Q: What are the two starting sequences, and what is the target?

A: The target is a Toprim domain-containing protein from Bacillaceae, possibly one domain of a longer chain. Toprim domains are best known from topoisomerases and primases.

Target sequence: MEVESLPQVLIVEGKQDRKKIEKVLANKEEIICTYGTLSAFALDELIDEYMLFDRDVFIFTDTDDPGKKLRKLLNQELSHAENLFIDPKYRQVEDTPEYVLASILQSANFNVKIDYLKGSERDARN

The binder is a 93-residue helical miniprotein, and it serves as the first reference.

Starting binder: MSLEELRKLEIKRLNAGARVVRIAFEAGLLSEESLREFKALEEEIEDSYDDEEAFREVRERYEEFEARHAAIFDLSEEEQERLKRAYRRRRAR

This is the structural model for those sequences.
Amino acid sequence: MEVESLPQVLIVEGKQDRKKIEKVLANKEEIICTYGTLSAFALDELIDEYMLFDRDVFIFTDTDDPGKKLRKLLNQELSHAENLFIDPKYRQVEDTPEYVLASILQSANFNVKIDYLKGSERDARN
Amino acid sequence: MSLEELRKLEIKRLNAGARVVRIAFEAGLLSEESLREFKALEEEIEDSYDDEEAFREVRERYEEFEARHAAIFDLSEEEQERLKRAYRRRRAR
Repeated sequence: MEVESLPQVLIVEGKQDRKKIEKVLANKEEIICTYGTLSAFALDELIDEYMLFDRDVFIFTDTDDPGKKLRKLLNQELSHAENLFIDPKYRQVEDTPEYVLASILQSANFNVKIDYLKGSERDARN
Repeated sequence: MSLEELRKLEIKRLNAGARVVRIAFEAGLLSEESLREFKALEEEIEDSYDDEEAFREVRERYEEFEARHAAIFDLSEEEQERLKRAYRRRRAR
């Protein structure tokens, strides 16, 4: 019998970021919110609670100063984590258009709702 | 190409590169030192986004990194997926 790996997980900053991503995803994914600042102790607790060393981890934080600090801290502890980036003009994941988020997430091999792919946001609607 | 279009293209390149680099590192095709170098480049790209001179400089360093590691950046999607599955099985042990 094979030992099954744990499901992948995304780390985002806030619950509005999570809601925006959940809207775009076709599958239910585990999304961890850090809720703002994160101490090194709190990160160690998060790693243990969610077994982050044993999972594929994706870091999808905002491009403002708090988001950059969070990403830097996460990368120091989770060298295996994959970073996902929005165009900094949007500043925050929650403010990024759904079709842009879908493109980024699909490129990282997440299943996204077909309605949010650029081709399926359809010329036929207008 | 406008600067805005160039920056948008760079973000797409960064996301694709981040994926390839992670897969290669997990497969033992990229050293820990090289992984740290790439993650430093990611940070510098983000920090230089509004500074055109810095942005141009870090883009050149990213391209030099890609050239030094051409083998991993040439991995097909199928090869990437195979390597990911192999890593997940090893990790689950």

Q: What does the site look like?

A: It is mixed. The target offers a greasy patch around Phe85, Ile86 and Pro88, basic residues at Lys68, Arg71, Lys72 and Lys89, and acids at Glu2, Asp54, Asp56, Glu82 and Asp87. The binder's helix 1 runs along the greasy patch, its helix 2 brings glutamates to the target's lysines, and its helix 5 brings arginines to the target's acids. All structures and binding outcomes here are computed predictions, not measurements.

Q: Compare the Asn15Phe/Glu42Asp/Glu46Tyr mutant with the reference: which is predicted to bind the target more tightly?

A: The reference does, by a plain predicted margin, so it stays. In it, the side chain of binder Asn15 (helix 1) hydrogen-bonds to the backbone of target Phe85, while Glu42 and Glu46 (helix 2) reach target Asn83 and Lys68. The mutant is modelled in a different pose, with Phe15 against target Ala40, Leu43 and Ile47, and Asp42 and Tyr46 near Ser39 and Ala40. Probably the original site no longer suits it once those polar contacts are gone, though the three mutations can't be separated.

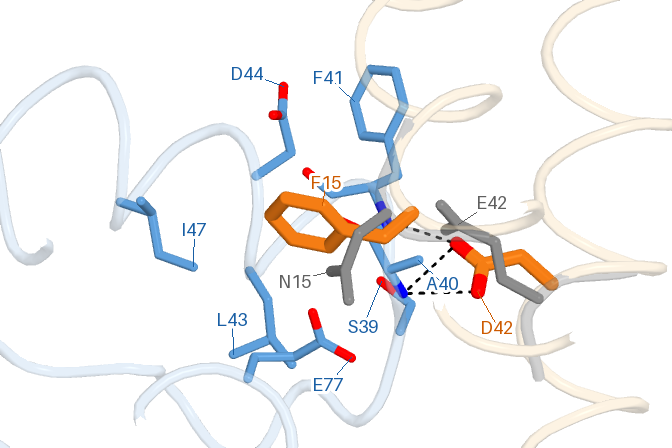
Asn15Phe and Glu42Asp near target residues Ser39 to Ile47 and Glu77, with the old binder laid onto the new pose; old side chains are gray, new ones orange and the target blue. In every panel, a dashed line is a polar contact in that particular model; the text goes by what most predictions agree on, which may be fewer bonds.

Q: What's the predicted binding verdict on Leu14Tyr/Arg19Phe/Arg22His, all in helix 1?

A: Unfavorable: much weaker predicted binding, and the reference stands. There, binder Leu14 covers target Phe85, Arg19 lies against Glu82 and bonds to the backbone of Ala108, and Arg22 forms salt bridges with Asp56 and Glu82. The mutant's placement is too uncertain to read new contacts. One likely factor is Arg19Phe, which puts an uncharged ring where a positive side chain sat beside the acid Glu82.

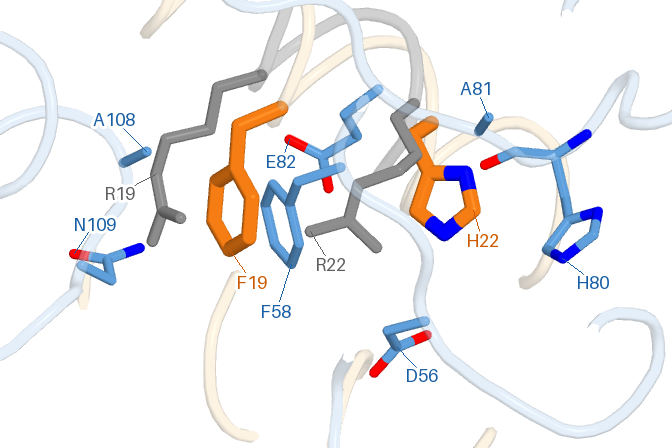
Arg22His and Arg19Phe, with target residues including Asp56, Glu82, Ala108 and Asn109.

Q: Would one anticipate the Lys8Glu/Ile11Leu/Glu46Leu mutant to bind the target less well than the reference?

A: Yes, plainly weaker binding is predicted, and the mutant is set aside. Binder residue 8 only grazes the target before and after, and Leu11 keeps Ile11's contacts with target Phe85, Asp87 and Pro88. The visible change is in helix 2: Leu46 still touches Lys68 and Phe85, but the salt bridge from Glu46 to target Arg71 is gone, and so is the hydrogen bond from the binder's backbone at 46 to Lys68. Losing these polar links may be the cost.

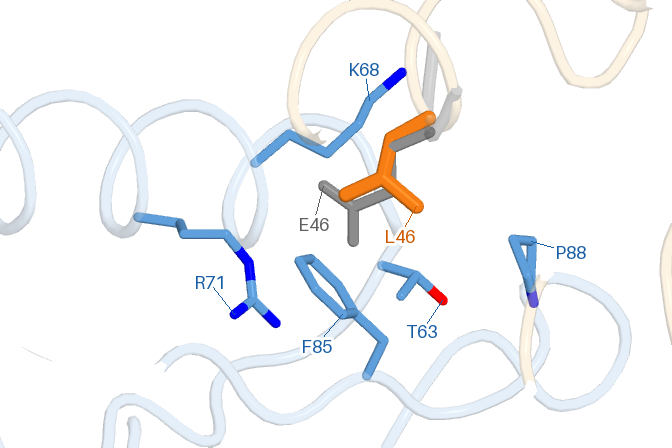
Glu46Leu beside target residues Thr63, Lys68, Arg71, Phe85 and Pro88.

Q: Kindly let me know what you would expect Glu4His, a single mutation near the start of helix 1, to do to the predicted strength of binding.

A: Probably weaken it a great deal, so glutamate stays. In the reference, binder Glu4 forms a salt bridge with target Lys89. His4 still touches Lys89 and hydrogen-bonds to it, but without the negative charge. That is a real loss of complementarity, yet the contacts alone don't explain so large a predicted drop.

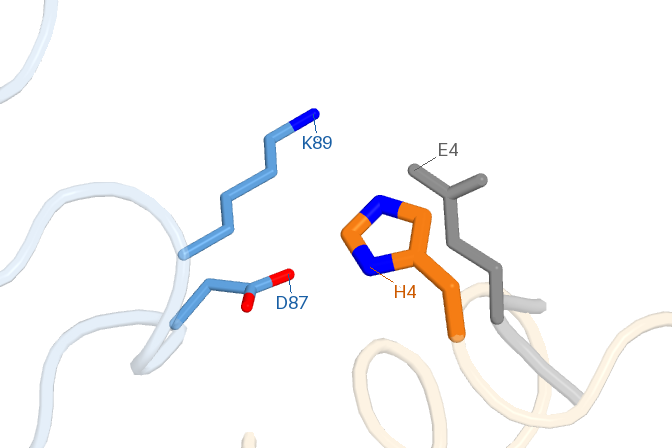
Glu4His facing target residues Asp87 and Lys89.

Q: Is predicted binding to the target worse or better with Asn15Thr/Glu43Phe/Glu81Ser?

A: Worse, by a plain margin, and the reference is kept. Thr15 gives up Asn15's hydrogen bond to the backbone of target Phe85 and leans on Ser107 and Ala108 instead. In helix 2, Phe43 lies over target Arg71 and Lys72 but cannot form the salt bridge Glu43 made with Lys72. In helix 5, Ser81 loses the hydrogen bond to Asn109. Binder Glu4 and Lys12 pick up small contacts elsewhere. The likeliest reading is that these don't repay the lost polar pairings.

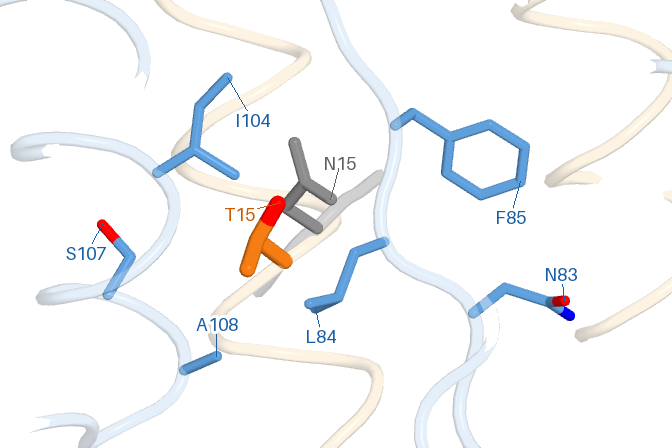
Asn15Thr among target residues Asn83, Phe85, Ile104, Ser107 and Ala108.

Q: Compare the Ile11Val/Lys39Thr/Glu81Tyr mutant with the reference: which is predicted to bind the target more tightly?

A: The reference does, by a large predicted margin. Its Ile11 fills the space over target Phe85, Asp87 and Pro88, its Lys39 (helix 2) bonds to Asn75 and to the backbone of Ser79 and Ala81, and its Glu81 bonds to Asn109. The mutant isn't placed reliably, so its own contacts stay unknown. Replacing the acid at 81 with a bulky ring may contribute, but nothing here isolates it.

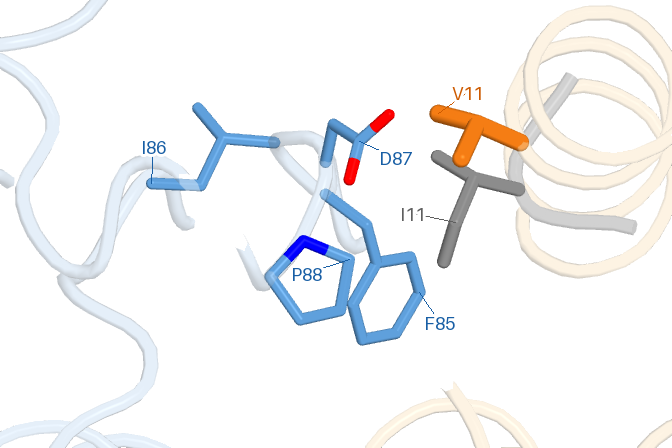
Ile11Val over target residues Phe85, Ile86, Asp87 and Pro88.

Q: What's the predicted binding verdict on Glu4Asn/Leu14Ser/Leu35Arg?

A: Unfavorable: far weaker predicted binding, so none of the three is carried forward. Again the modelled position is unreliable. The reference has Glu4 paired with target Lys89, Leu14 against Phe85, and Leu35 (helix 2) against Ser79. Ser14 is small and polar, so it probably covers greasy Phe85 poorly; how much the other two mutations matter is unclear.

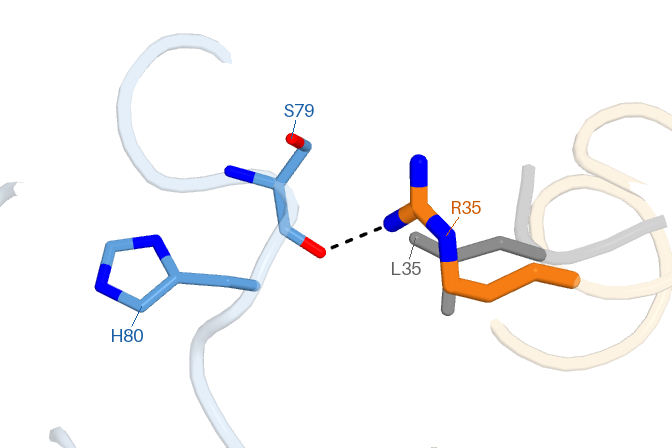
Leu35Arg near target residues Ser79 and His80.

Q: Would one anticipate the Leu35Phe/Glu42Asn/Glu43Thr mutant, changed only in helix 2, to bind the target less well than the reference?

A: Yes, much weaker binding is predicted, and the reference holds. In it, Leu35 touches target Ser79, Glu42 hydrogen-bonds to Asn83 and lies against Phe85, and Glu43 forms a salt bridge with Lys72. No dependable contacts can be read for the mutant. Thr43 has no charge to offer Lys72, which is a plausible part of the loss.

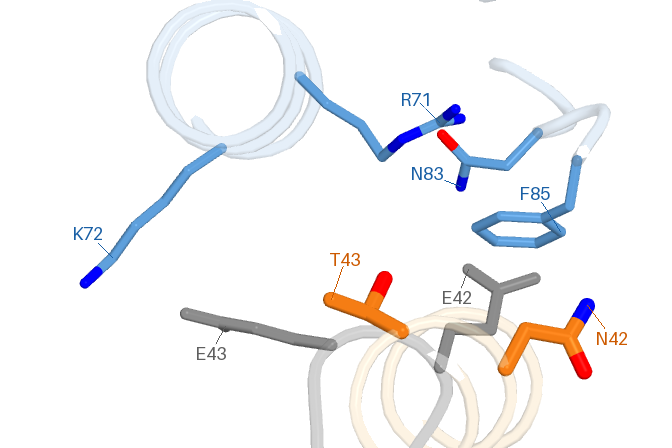
Glu42Asn and Glu43Thr beside target residues Arg71, Lys72, Asn83 and Phe85.

Q: Kindly let me know what you would expect Asn15Met/Glu46Tyr/Ala92Phe to do to the predicted strength of binding.

A: Probably weaken it severely; the reference is unchanged. Met15 cannot replace the side-chain hydrogen bond from Asn15 to target Phe85's backbone, which is one likely cost. Tyr46 removes the charge that pairs with Arg71, and Phe92 puts a large ring in helix 5 where small Ala92 rests on target Glu4. The model gives no trustworthy placement, so the shares can't be divided.

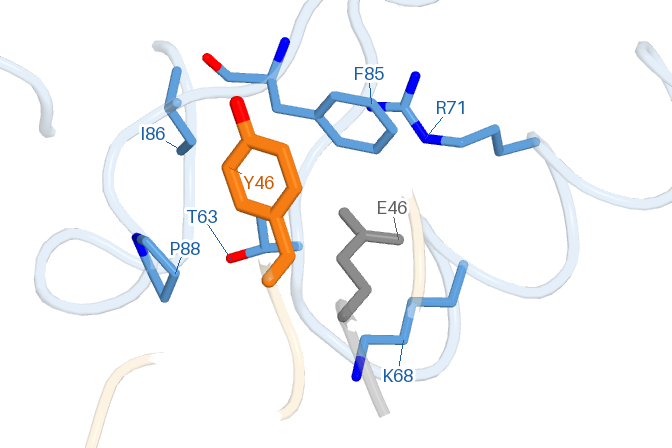
Glu46Tyr among target residues Thr63, Lys68, Arg71, Phe85, Ile86 and Pro88.

Q: Is predicted binding to the target worse or better with Lys8Ala/Lys39Ile/Glu81Asp?

A: Better, by a plain margin, and this mutant becomes the reference. Residue 8 barely matters by contact. Ile39 still lies against target Asn75 but drops Lys39's hydrogen bonds, while Asp81 keeps the bond to Asn109. Around them, binder Arg22 trades its salt bridges with Asp56 and Glu82 for a bond to the backbone of Ala81, Arg36 bonds to the backbone of Asn75, and Lys84 pairs with Asp56. The new polar contacts may offset the lost ones, but the gain can't be assigned to one mutation.

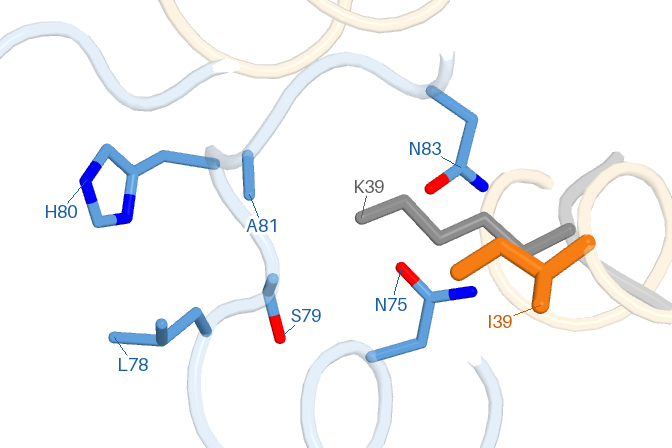
Lys39Ile with target residues including Asn75, Ser79, His80 and Ala81.

Q: Compare the Glu4Asn/Arg19Pro/Glu46Arg mutant with the new reference: which is predicted to bind the target more tightly?

A: The reference does, and by a large predicted margin. Its Glu4 pairs with target Lys89, its Arg19 with Glu82, and its Glu46 with Arg71. The mutant removes all three salt bridges, and its pose can't be trusted. Proline tends to disrupt a helix, so Pro19 in helix 1 may do particular damage, though the others could add to it.

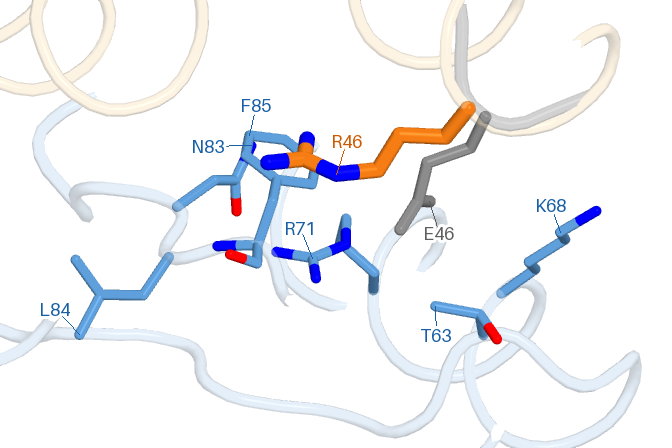
Glu46Arg laid onto the earlier design's pose, near target residues Thr63, Lys68, Arg71 and Phe85.

Q: What's the predicted binding verdict on Ala40Arg/Glu46Ala/Tyr49Ala?

A: Unfavorable: plainly weaker predicted binding, so the reference stays. Residue 40 makes no lasting contact with the target either way. Ala46 loses Glu46's salt bridge with Arg71 and its contact with Phe85, leaving only a light touch on Lys68. In the loop after helix 2, Ala49 still meets Pro88 but loses Tyr49's hydrogen bond to Asp87 and its contact with Lys89. The short alanines probably reach too little of the target.

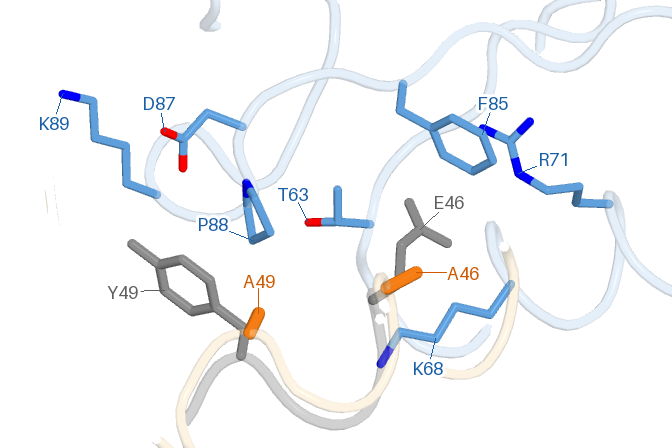
Tyr49Ala and Glu46Ala, with target residues including Lys68, Arg71, Asp87, Pro88 and Lys89.

Q: Would one anticipate the Arg19Asn/Phe25Met/Arg36Met mutant to bind the target less well than the reference?

A: Yes, far weaker binding is predicted, and nothing is carried forward. In the reference, Arg19 forms a salt bridge with target Glu82, Phe25 (helix 1) lies against Ser79, and Arg36 (helix 2) hydrogen-bonds to Ser79 and to the backbone of Asn75. The mutant has no reliable placement. Loss of positive charge opposite Glu82 is a reasonable suspect, but not a proven one.

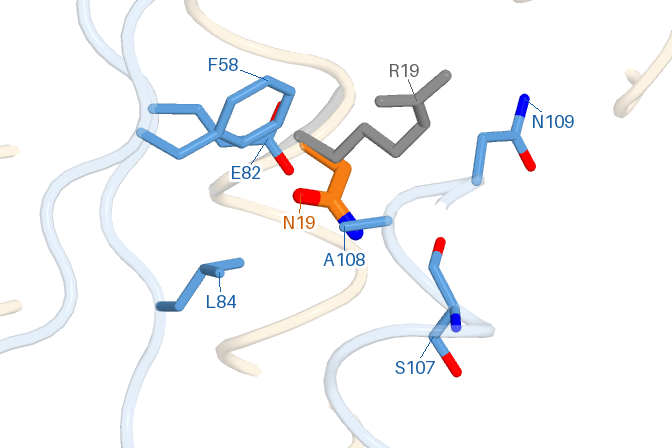
Arg19Asn laid onto the earlier design's pose, with target residues including Glu82, Ala108 and Asn109.

Q: Kindly let me know what you would expect Arg22Gln/Phe25Trp/Glu32Gln to do to the predicted strength of binding.

A: Probably weaken it heavily, so the reference stands. There, Arg22 bonds to the backbone of target Ala81 and rests on Glu82, Phe25 sits on Ser79, and Glu32 merely brushes Ser79. The mutant's pose is too uncertain to show what replaces these. The contacts don't explain the size of the drop or point to one mutation.

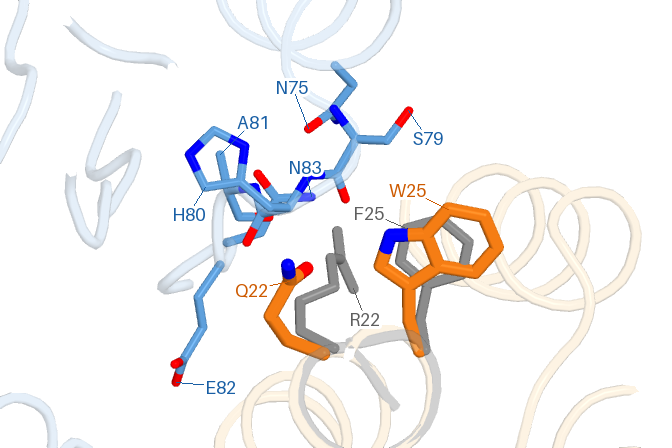
Arg22Gln and Phe25Trp laid onto the earlier design's pose, with target residues including Ser79, His80, Ala81 and Glu82.

Q: Is predicted binding to the target worse or better with Ala18Ser, a single mutation in helix 1?

A: Better, plainly so, and Ser18 joins the reference. Ala18 only skims target Glu82, Asn83 and Phe85. Ser18 is barely larger, yet its side chain hydrogen-bonds to the backbone of Asn83. Nearby, Arg22 gains contact with His80 and Ala81, while Tyr49 loses its bond to Asp87. Since this mutation stands alone, the predicted gain belongs to it, most likely through the added hydrogen bond.

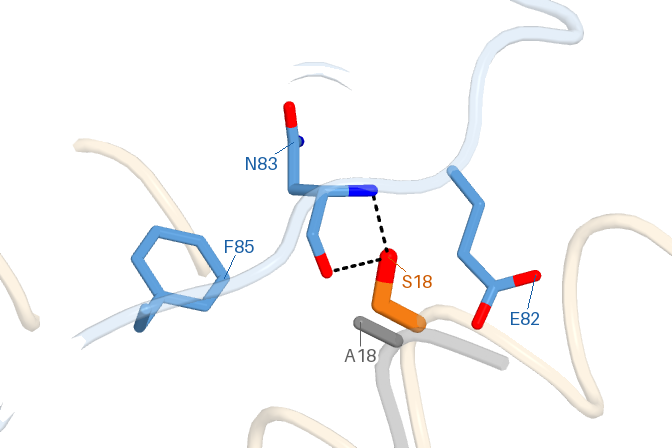
Ala18Ser beside target residues Glu82, Asn83 and Phe85.

Q: Compare the Arg7Ile/Arg22Ser/Glu46Met mutant with the reference: which is predicted to bind the target more tightly?

A: The mutant, by a plain predicted margin, and it becomes the reference. In helix 1, Arg7 has no steady partner, whereas Ile7 rests on target Pro88. Ser22 swaps Arg22's bonds to the backbone of Ser79 and Ala81 for one to the backbone of His80. In helix 2, Met46 gives up the salt bridge with Arg71 but touches Thr63 and Phe85, and the binder's backbone there keeps its bond to Lys68. Added greasy contact may help, but the three mutations share the credit.

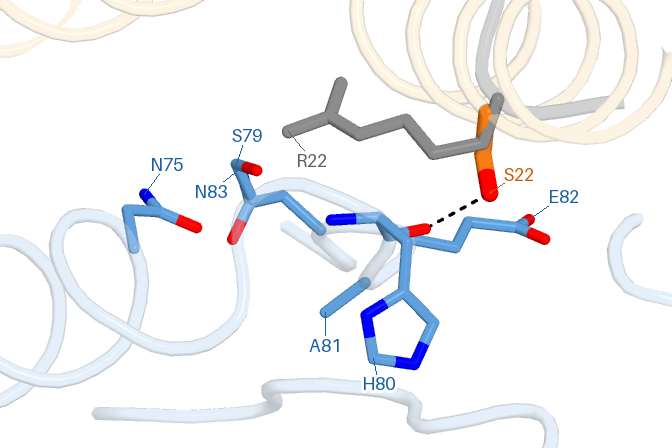
Arg22Ser among target residues Asn75, Ser79, His80, Ala81, Glu82 and Asn83.

Q: What's the predicted binding verdict on Asn15Trp/Arg89Met/Arg91Tyr?

A: Unfavorable: much weaker predicted binding, and the reference remains. Trp15 loses the bond to target Phe85's backbone and lies on Ser107, the pose shifts, and binder Ile11 lets go of Phe85, Ile86 and Asp87. In helix 5, Met89 and Tyr91 abandon salt bridges with Glu2 and Asp56. Giving up two positive charges beside target acids probably hurts, on top of whatever Trp15 does.

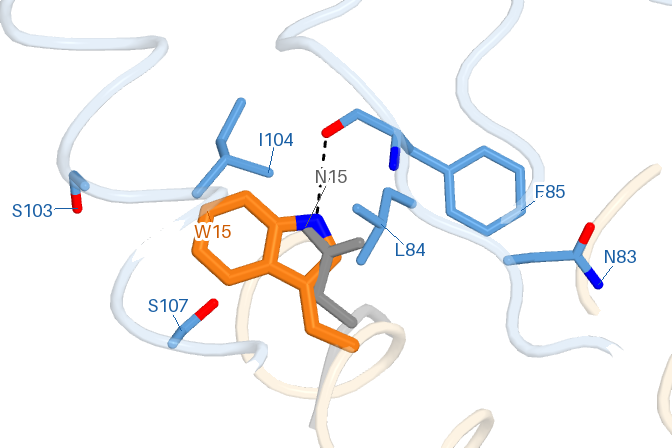
Asn15Trp near target residues Asn83, Leu84, Phe85, Ser103, Ile104 and Ser107.

Q: Would one anticipate the Ile7Val mutant to bind the target less well than the reference?

A: No, comparable binding is predicted, so the reference keeps Ile7. Val7 still rests on target Pro88. Some neighboring contacts come and go: Phe25 meets Ser79, while Ile11 lets go of Ile86. Both side chains are greasy and similar in size, which probably explains the tie.

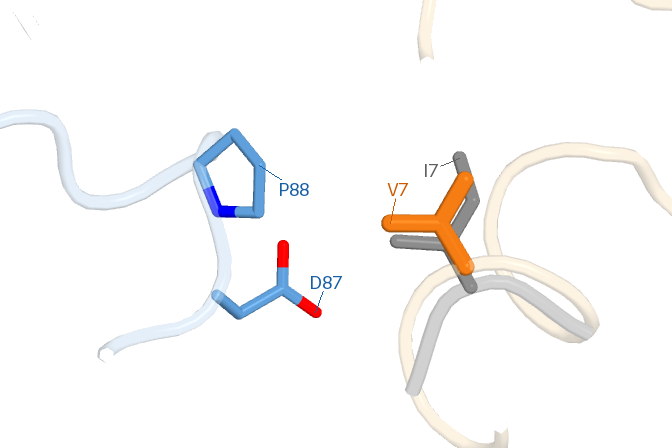
Ile7Val by target residues Asp87 and Pro88.

Q: Kindly let me know what you would expect Glu4Met to do to the predicted strength of binding.

A: Probably nothing much, and the reference keeps Glu4. Met4 loses the salt bridge with target Lys89 and finds no steady contact in its place, yet the predicted strength is about the same. So the missing salt bridge alone is unlikely to account for the heavy predicted loss with His4, though that was tested in an earlier reference.

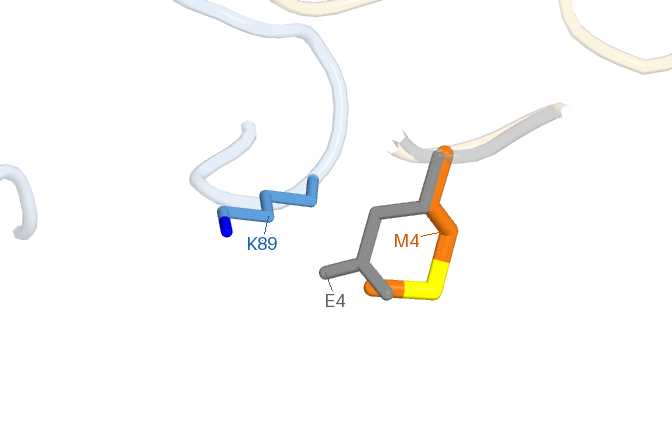
Glu4Met facing target residue Lys89.

Q: Which design is the overall best, then?

A: The one carrying Arg7Ile, Lys8Ala, Ala18Ser, Arg22Ser, Lys39Ile, Glu46Met and Glu81Asp. It is predicted to bind far better than the starting binder, and its modelled interface is confident.

Final binder: MSLEELIALEIKRLNAGSRVVSIAFEAGLLSEESLREFIALEEEIMDSYDDEEAFREVRERYEEFEARHAAIFDLSEEEQDRLKRAYRRRRAR

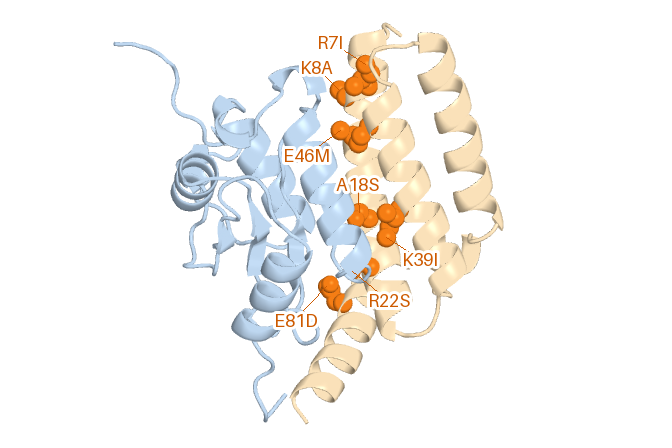
The whole final complex, with the target pale blue, the binder pale orange and the side chains that differ from the start as orange spheres.

Q: What does this target want from a binder?

A: On helix 1, the predictions favor greasy side chains over the target's Phe85 to Pro88 stretch: Ile or Val at 7, Ile at 11 and Leu at 14. They favor small polar residues that reach the target's backbone: Asn at 15, where Phe, Thr, Met and Trp all appear in losing sets, and Ser at 18, the clearest single gain. Arg19 suits acidic Glu82, and every set replacing it does far worse.

On helix 2, keep Leu35, Glu42 and Glu43, the last facing Lys72. Ile works at 39. At 46, Met belongs to a winning set, while Tyr, Leu, Arg and Ala belong to losing ones. On helix 5, keep an acid at 81 and the positive residues at 84, 88, 89 and 91, which face Glu2 and Asp56.

Avoid His at 4, a heavy predicted loss on its own, although Met there is tolerated. Be wary of large aromatics at 15 and of proline within helix 1. Most of these mutations were tested in groups, so apart from positions 4, 7 and 18, the lessons are leanings rather than isolated effects.